The target is a bacterial acyl-CoA thioesterase, an enzyme that hydrolyses acyl-CoA to a free acid and coenzyme A.

Target sequence: MPQSRMFVHKIQIQLYHTDAAGILFYSRLFDLAFEAFNAFLQSLNISVAWIIRESDFLMPYVHAEADYLIPLKVGDEVVFHLKIERIGNSSFVVHYAVHLGDQTAATIKTVHVTIDKLGKHKIDLPEKLRQALESYFYLSES

The binder is a nanobody (VHH), starting from this sequence: QVQLVETGGGLVQPGGSLRLSCTASGFTFSRNLMTWYRQAPGKQRELVAVISSTGSFTNYTDSVRGRFTISRDNTKNMVYLQMNSLKPEDTAVYYCNVGRSDSWGQGTQVTVSS

Predicted starting complex, target first:
């Protein structure tokens, strides 16, 4: 039996992410989390572009939260560890740990639902998506 | 409504084995990832094992890896925990769960002592 997985995505903090002091502006953390999430979906062959253009479902955000623990500065190399915290019938919760070296600089949690593209009502998670998310379900919180 | 019934606990000597069972109802069992938790006296409940909805993959905490085996039978709506090479530190109430949900059964006591 294969073990559960963690998706890893590396990002360097760029000047345009920062305020005048070169510190990551708080809202840009969510842009970086979305970059990691987009890469995750791409790795599952369920890209955001494919969802929008080809699929019969949408996957909107319905909640996002973050804790800011260590300031991030221009030039910092950060590593996003993406794991799945919860899997519901039509929803799932993604947990991100943002590492600067061996320290956790921030944590993020986002909640997603699946809806029918035409009818705009909640639908059960597509089976391919559910199985892929289960592979990233984690046992301990960090 | 979700109902979870754990059985199979008991008193066993160090190095012994037990097999826990969990009967589940009130949800579509075969479409849900299942878990085992344990809670030792004075400690927080901790997740120890997970099995995917189809049984295609499993994972364990390091403290039980290689000694415990989670399995499921989707035709019977049951999840199991085979516990081998038991240690005193495995003493706890064991609970099954639907993923990481707030629905709990009564649990089953496992006591490992000489």
């Amino acid at each position: 039996m294969p073990q559960s997985r963690m998706f890893v995505h590396k990002i360097q903090i760029q000047l345009y992410h920062t305020d005048a002091a070169g510190i990551l502006f708080y809202s840009r953390l969510f842009d970086l989390a979305f970059e990691a999430f987009n890469a995750f979906l791409q790795s599952l062959n369920i890209s955001v572009a494919w969802i929008i253009r080809e699929s019969d479902f949408l996957m909107p955000y319905v909640h996002a939260e973050a804790d800011y623990l260590i300031p991030l500065k221009v030039g910092d190399e950060v590593v996003f560890h993406l794991k799945i915290e919860r899997i519901g019938n039509s929803s799932f919760v993604v947990h991100y740990a943002v590492h600067l070296g061996d320290q956790t600089a921030a944590t993020i949690k986002t909640v997603h639902v699946t809806i029918d593209k035409l009818g705009k009502h909640k639908i059960d998670l597509p089976e391919k998506l559910r199985q892929a998310l289960e592979s990233y379900f984690y046992l301990s919180e960090s | 409504q979700v109902q979870l019934v754990e059985t199979g606990g008991g008193l066993v000597q160090p190095g012994g084995s037990l097999r826990l069972s969990c009967t589940a109802s009130g949800f579509t069992f075969s479409r849900n990832l299942m878990t085992w938790y344990r809670q030792a006296p004075g400690k927080q409940r901790e997740l120890v094992a997970v099995i995917s909805s189809t049984g295609s993959f499993t994972n364990y905490t390091d403290s039980v890896r290689g000694r415990f085996t989670i399995s499921r039978d989707n035709t019977k709506n049951m999840v199991y925990l085979q516990m081998n090479s038991l240690k005193p530190e495995d003493t706890a109430v064991y609970y099954c769960n639907v993923g990481r949900s707030d629905s709990w059964g009564q649990g089953t006591q496992v006591t490992v002592s000489s």

Numbering runs sequentially along each chain and follows no antibody scheme. The target's site comprises a helix carrying Glu127, Arg130 and Glu134, a hydrophobic loop from Phe137 to Leu139, a strand around Arg86, and the N-terminus. All structures and changes in binding described here are computed, and none has been checked by experiment. Each variant is built from and compared with the reference, the best design so far, which is initially the starting nanobody.

## Variant 1

What happens when the binder receives Val50Tyr and Arg100Val together?

Prediction: The pair is predicted to weaken binding greatly. In the reference, CDR2's Val50 rests against target Phe137 and Leu139, while CDR3's Arg100 lies on Phe137 and hydrogen-bonds to Glu85, Arg86 and Tyr138. The variant cannot be placed reliably. Tyrosine may crowd the loop, and valine cannot make arginine's side-chain hydrogen bonds, so either could be responsible.

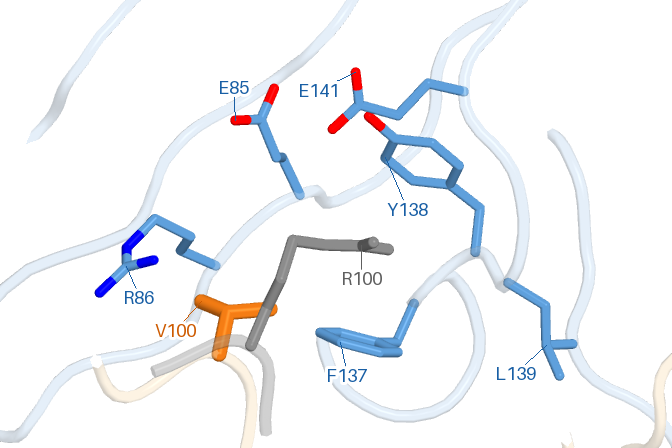
Arg100Val is overlaid on the reference pose near target Glu85, Arg86 and Tyr138, with the old side chain gray, the new one orange and target residues blue. Here and below, any dashes link polar atoms that lie close in one sampled model; some don't hold up in repeat predictions, and the text doesn't count them.

## Variant 2

How does Leu33Thr, in the binder's CDR1, fare?

Prediction: It is predicted to weaken binding sharply. Leu33 nestles against target Glu134 and Phe137, and with threonine no dependable pose emerges. A shorter, more polar side chain probably covers the phenyl ring less well.

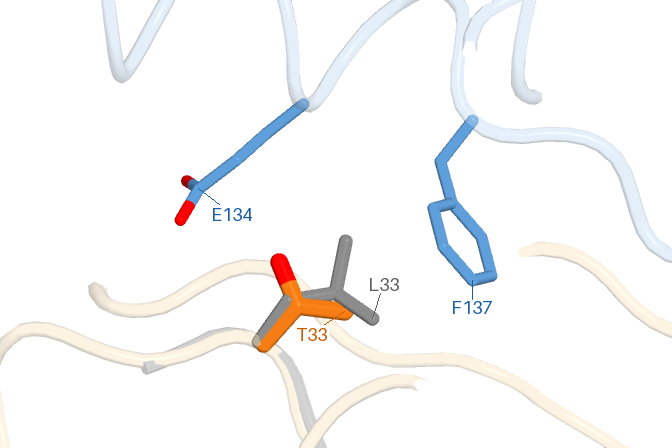
Leu33Thr is overlaid on the reference pose beside target Glu134 and Phe137.

## Variant 3

What does Ser56Asp do in CDR2?

Prediction: Binding is predicted to weaken greatly. Ser56 has no consistent target partner, and aspartate only grazes target Pro2. These contacts do not explain so large a loss.

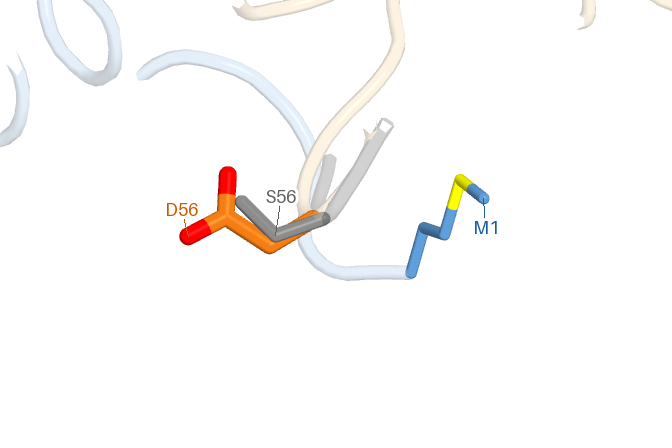
Ser56Asp is shown with target Met1.

## Variant 4

What follows from combining Arg31Asn in CDR1 with Phe57Arg in CDR2?

Prediction: Together they are predicted to weaken binding substantially. Arg31 forms a salt bridge with target Glu127 and a backbone hydrogen bond to Arg130, while Phe57 lies against target Pro2, Gln3, Ser4 and Ser135. The variant docks differently, with Asn31 on target Met1 and Arg57 on Leu139 and Ser140. Losing either the charge pair or the aromatic packing could unsettle the original arrangement.

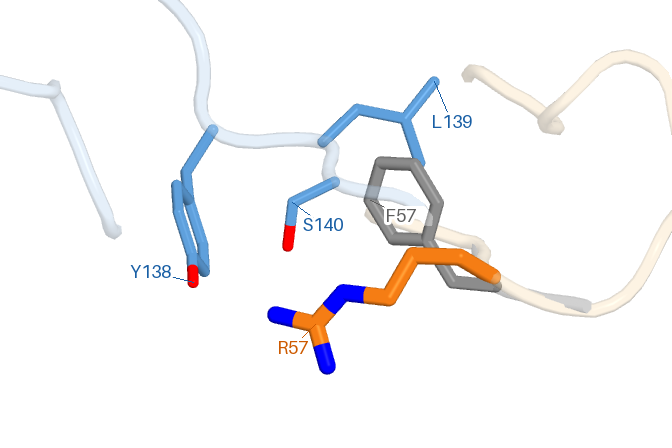
Phe57Arg appears near target Leu139 and Ser140, with the reference overlaid on the variant's pose.

## Variant 5

How do the CDR2 mutations Val50Thr and Gly55Asn affect binding?

Prediction: A large weakening is predicted. Val50 touches target Phe137 and Leu139, Gly55 makes no lasting contact, and the variant has no trustworthy pose. Threonine matches valine in size but would bring a hydroxyl to a hydrophobic patch. Replacing glycine could also strain the binder's loop.

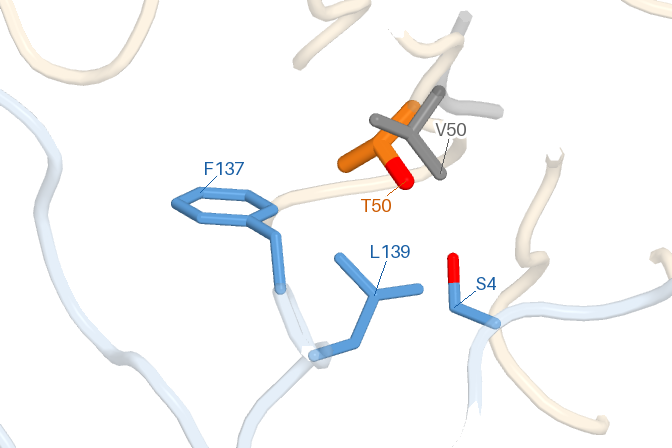
Val50Thr is shown with target Ser4, Phe137 and Leu139.

## Variant 6

What is the effect of Ser53His with Phe57Tyr, both in CDR2?

Prediction: The pair is predicted to strengthen binding, and this variant becomes the reference. His53 keeps serine's side-chain and backbone hydrogen bonds to target Glu134, adds one to Glu127, and presses against Arg130 and Glu134. Tyr57 gives up phenylalanine's contacts with the target's N-terminus, keeps Ser135 and gains Glu134. Histidine's polar ring plausibly helps by spanning the two glutamates, although neither mutation is tested alone.

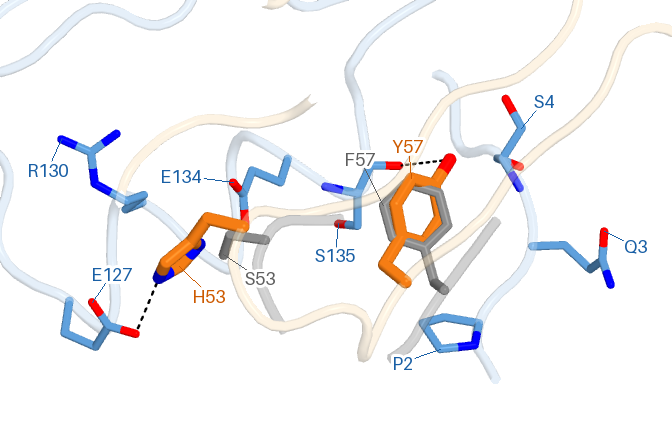
Ser53His and Phe57Tyr are shown with target Pro2 to Ser4, Glu127, Arg130, Glu134 and Ser135.

## Variant 7

How does the binder respond to Thr54Ser in CDR2 plus Arg100Leu in CDR3?

Prediction: Binding is predicted to weaken severely. Thr54 only brushes target Glu127 and Gln131, whereas Arg100 hydrogen-bonds to the backbone of Glu85 and Tyr138 and leans on Phe137 and Tyr138. The variant's placement is uncertain. Leucine's side chain cannot donate hydrogen bonds, making it the likelier, though unproven, cause.

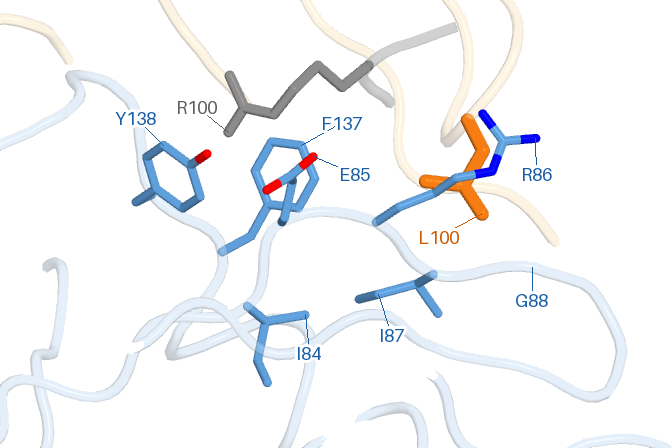
Arg100Leu is overlaid on the reference pose near target Glu85, Phe137 and Tyr138.

## Variant 8

What does Leu33Gln do in CDR1?

Prediction: This mutation is predicted to weaken binding greatly. Leucine's contacts with target Glu134 and Phe137 give way to an ill-defined complex. Glutamine has ample length, which suggests that this position depends on hydrophobicity or shape as well as reach.

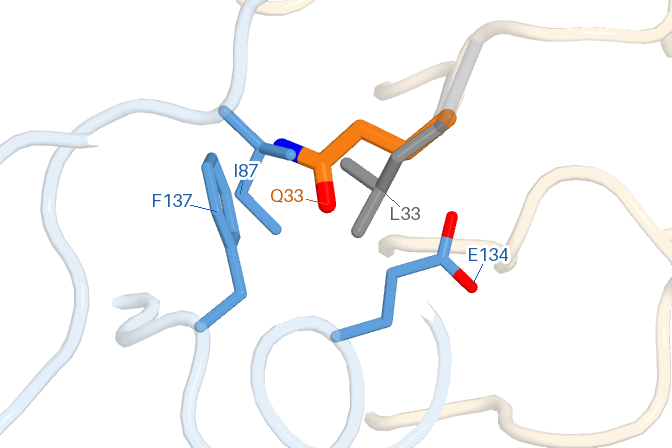
Leu33Gln is overlaid on the reference pose beside target Ile87, Glu134 and Phe137.

## Variant 9

What if Leu33His in CDR1 accompanies Tyr57Asn in CDR2?

Prediction: The combination is predicted to weaken binding steeply. In the reference, Leu33 meets target Glu134 and Phe137, and Tyr57 meets Glu134 and Ser135. Neither replacement can be positioned with confidence. Both reduce nonpolar surface, and the earlier mutations of Leu33 suggest that losing leucine might suffice.

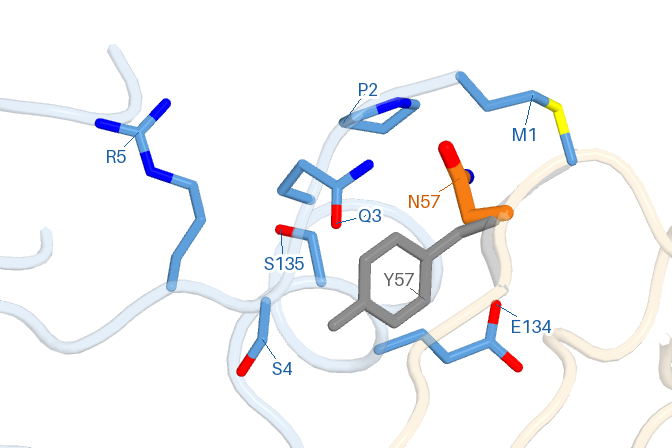
Tyr57Asn is overlaid on the reference pose near the target's N-terminus, Glu134 and Ser135.

## Variant 10

How does Gly99Asp, in CDR3, affect binding?

Prediction: It is predicted to strengthen binding and is carried into the reference. Glycine makes only glancing contact with target Phe137. Aspartate settles against both Phe137 and Arg86 and forms a salt bridge with the arginine. The gain belongs to this mutation alone and probably reflects complementary charge and fuller packing.

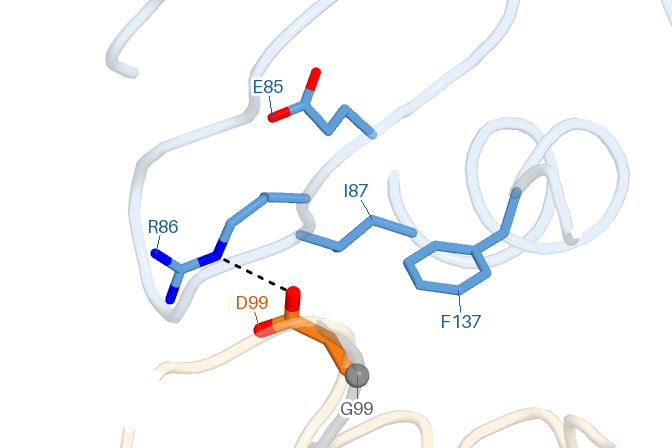
Gly99Asp is shown with target Arg86 and Phe137.

## Variant 11

What happens with Leu33Pro in CDR1?

Prediction: Proline is predicted to weaken binding drastically. Leucine covers target Glu134 and Phe137, but this variant finds no convincing pose. Although nonpolar, proline has less reach and constrains the backbone, so hydrophobicity alone appears insufficient.

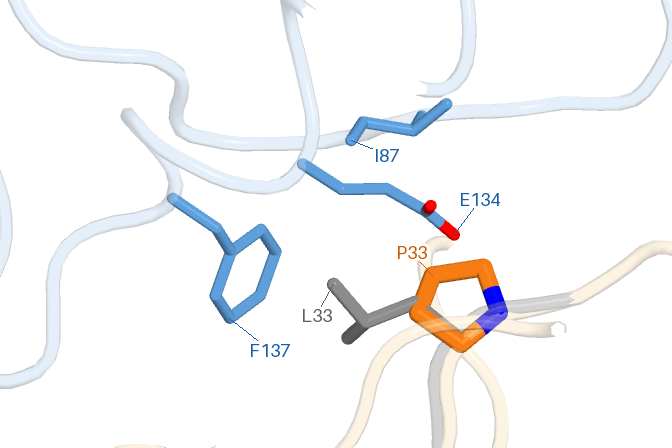
Leu33Pro is overlaid on the reference pose beside target Ile87, Glu134 and Phe137.

## Variant 12

What comes of pairing Asn32Arg in CDR1 with Tyr57Leu in CDR2?

Prediction: Binding is predicted to strengthen, and both mutations join the reference. Asn32 merely skims target Ile87 and Asn89. Arg32 hydrogen-bonds to the Ile87 backbone and rests on Gly88, despite the nearby positive charge of target Arg130. Leu57 retains target Ser135 but loses Glu134, and binder Arg31 gains contact with target Asp124. Arginine's reach may explain the gain, but the two contributions cannot be separated.

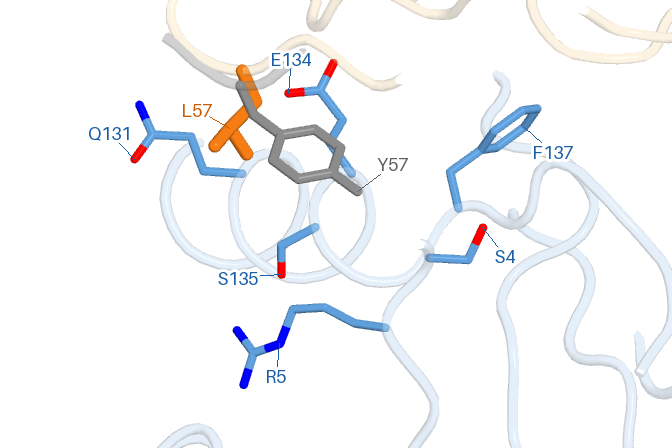
Tyr57Leu is shown with target Ser4, Glu134 and Ser135.

## Variant 13

How do His53Phe and Asn59Gln fare in CDR2?

Prediction: They are predicted to weaken binding greatly. His53 hydrogen-bonds to target Glu127 and Glu134, Asn59 touches Gln3 and Leu139, and the variant lacks a reliable pose. Phenylalanine keeps a ring but removes the nitrogens that suit these glutamates. The longer glutamine may also fit poorly.

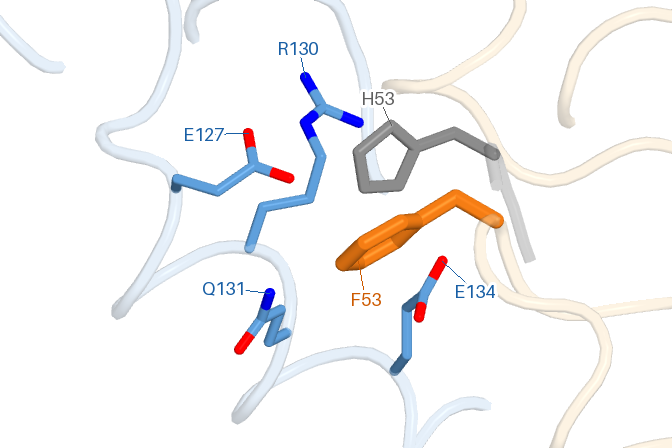
His53Phe is shown with target Glu127, Arg130, Gln131 and Glu134.

## Variant 14

What does Leu33Gln do alongside Ser52Ala in CDR2?

Prediction: A large weakening of binding is predicted. In the reference both residues contact target Glu134, and Leu33 also meets Phe137. The binder now adopts another pose, with Gln33 against target Leu139 and Ala52 just reaching it. Since Leu33Gln alone is very costly in an earlier reference, alanine's role remains unclear.

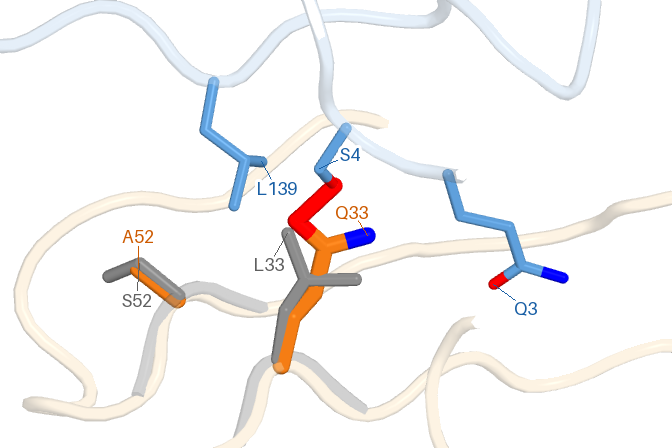
Leu33Gln and Ser52Ala appear near target Gln3, Ser4 and Leu139, with the reference overlaid on the variant's pose.

## Variant 15

What happens when Asp99Asn and Ser101Asp move a negative charge along CDR3?

Prediction: The move is predicted to weaken binding sharply. Asp99 forms a salt bridge with target Arg86, which Ser101 scarcely contacts, and the variant cannot be placed dependably. The charge may need to sit precisely at position 99, though Asp101 could be harmful in itself.

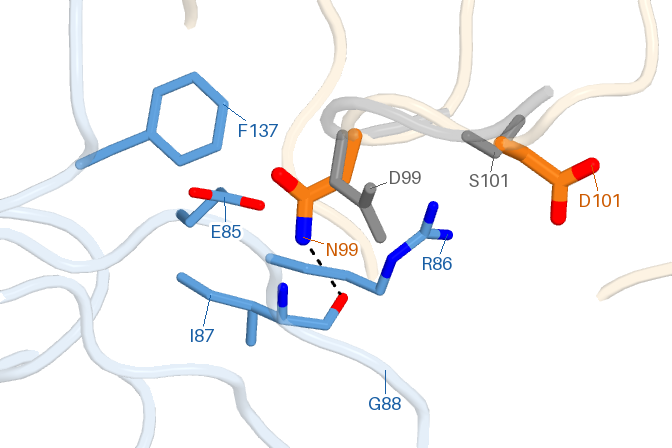
Asp99Asn and Ser101Asp are shown with target Glu85, Arg86 and Phe137.

## The design and its site

The best design is variant 12, which carries Asn32Arg, Ser53His, Phe57Leu (by way of tyrosine) and Gly99Asp. It is predicted to bind far more strongly than the starting nanobody, with a confidently modelled interface.

Its sequence: QVQLVETGGGLVQPGGSLRLSCTASGFTFSRRLMTWYRQAPGKQRELVAVISHTGSLTNYTDSVRGRFTISRDNTKNMVYLQMNSLKPEDTAVYYCNVDRSDSWGQGTQVTVSS

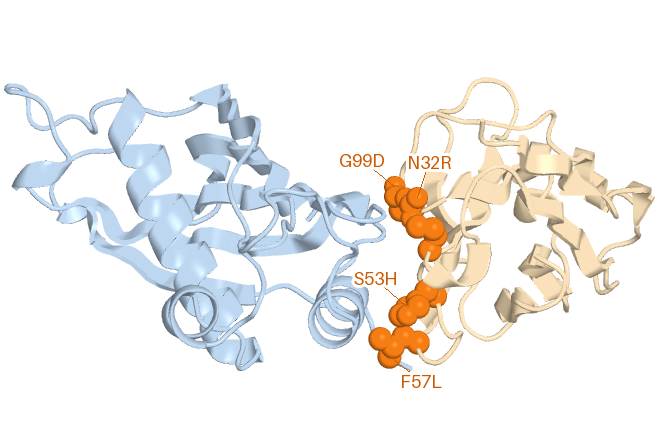
The whole complex shows the target in pale blue and the binder in pale orange, with side chains that differ from the start as orange spheres.

The predictions favor a hydrophobic center, with binder Leu33 and Val50 on target Phe137, and Val50 and Leu47 on Leu139. The evidence is clearest for Leu33, where threonine, glutamine and proline are each costly alone.

Around this center they favor well-placed polar groups: aspartate at binder position 99 for target Arg86, histidine at 53 for Glu127 and Glu134, and arginines at 32 and 100 for the target's backbone. Binder Arg31 supplies another salt bridge, finally with target Asp124. Position 57 accommodates phenylalanine, tyrosine or leucine beside target Ser135. Among these surrounding positions, only 99 is tested by a lone mutation, so the other preferences are less certain.

The predictions argue against polar or shortened side chains at 33 and aspartate at 56. More tentatively, they discourage bulk or polarity at 50, arginine or asparagine at 57, and removing the charged or hydrogen-bonding groups at 31, 53, 99 and 100.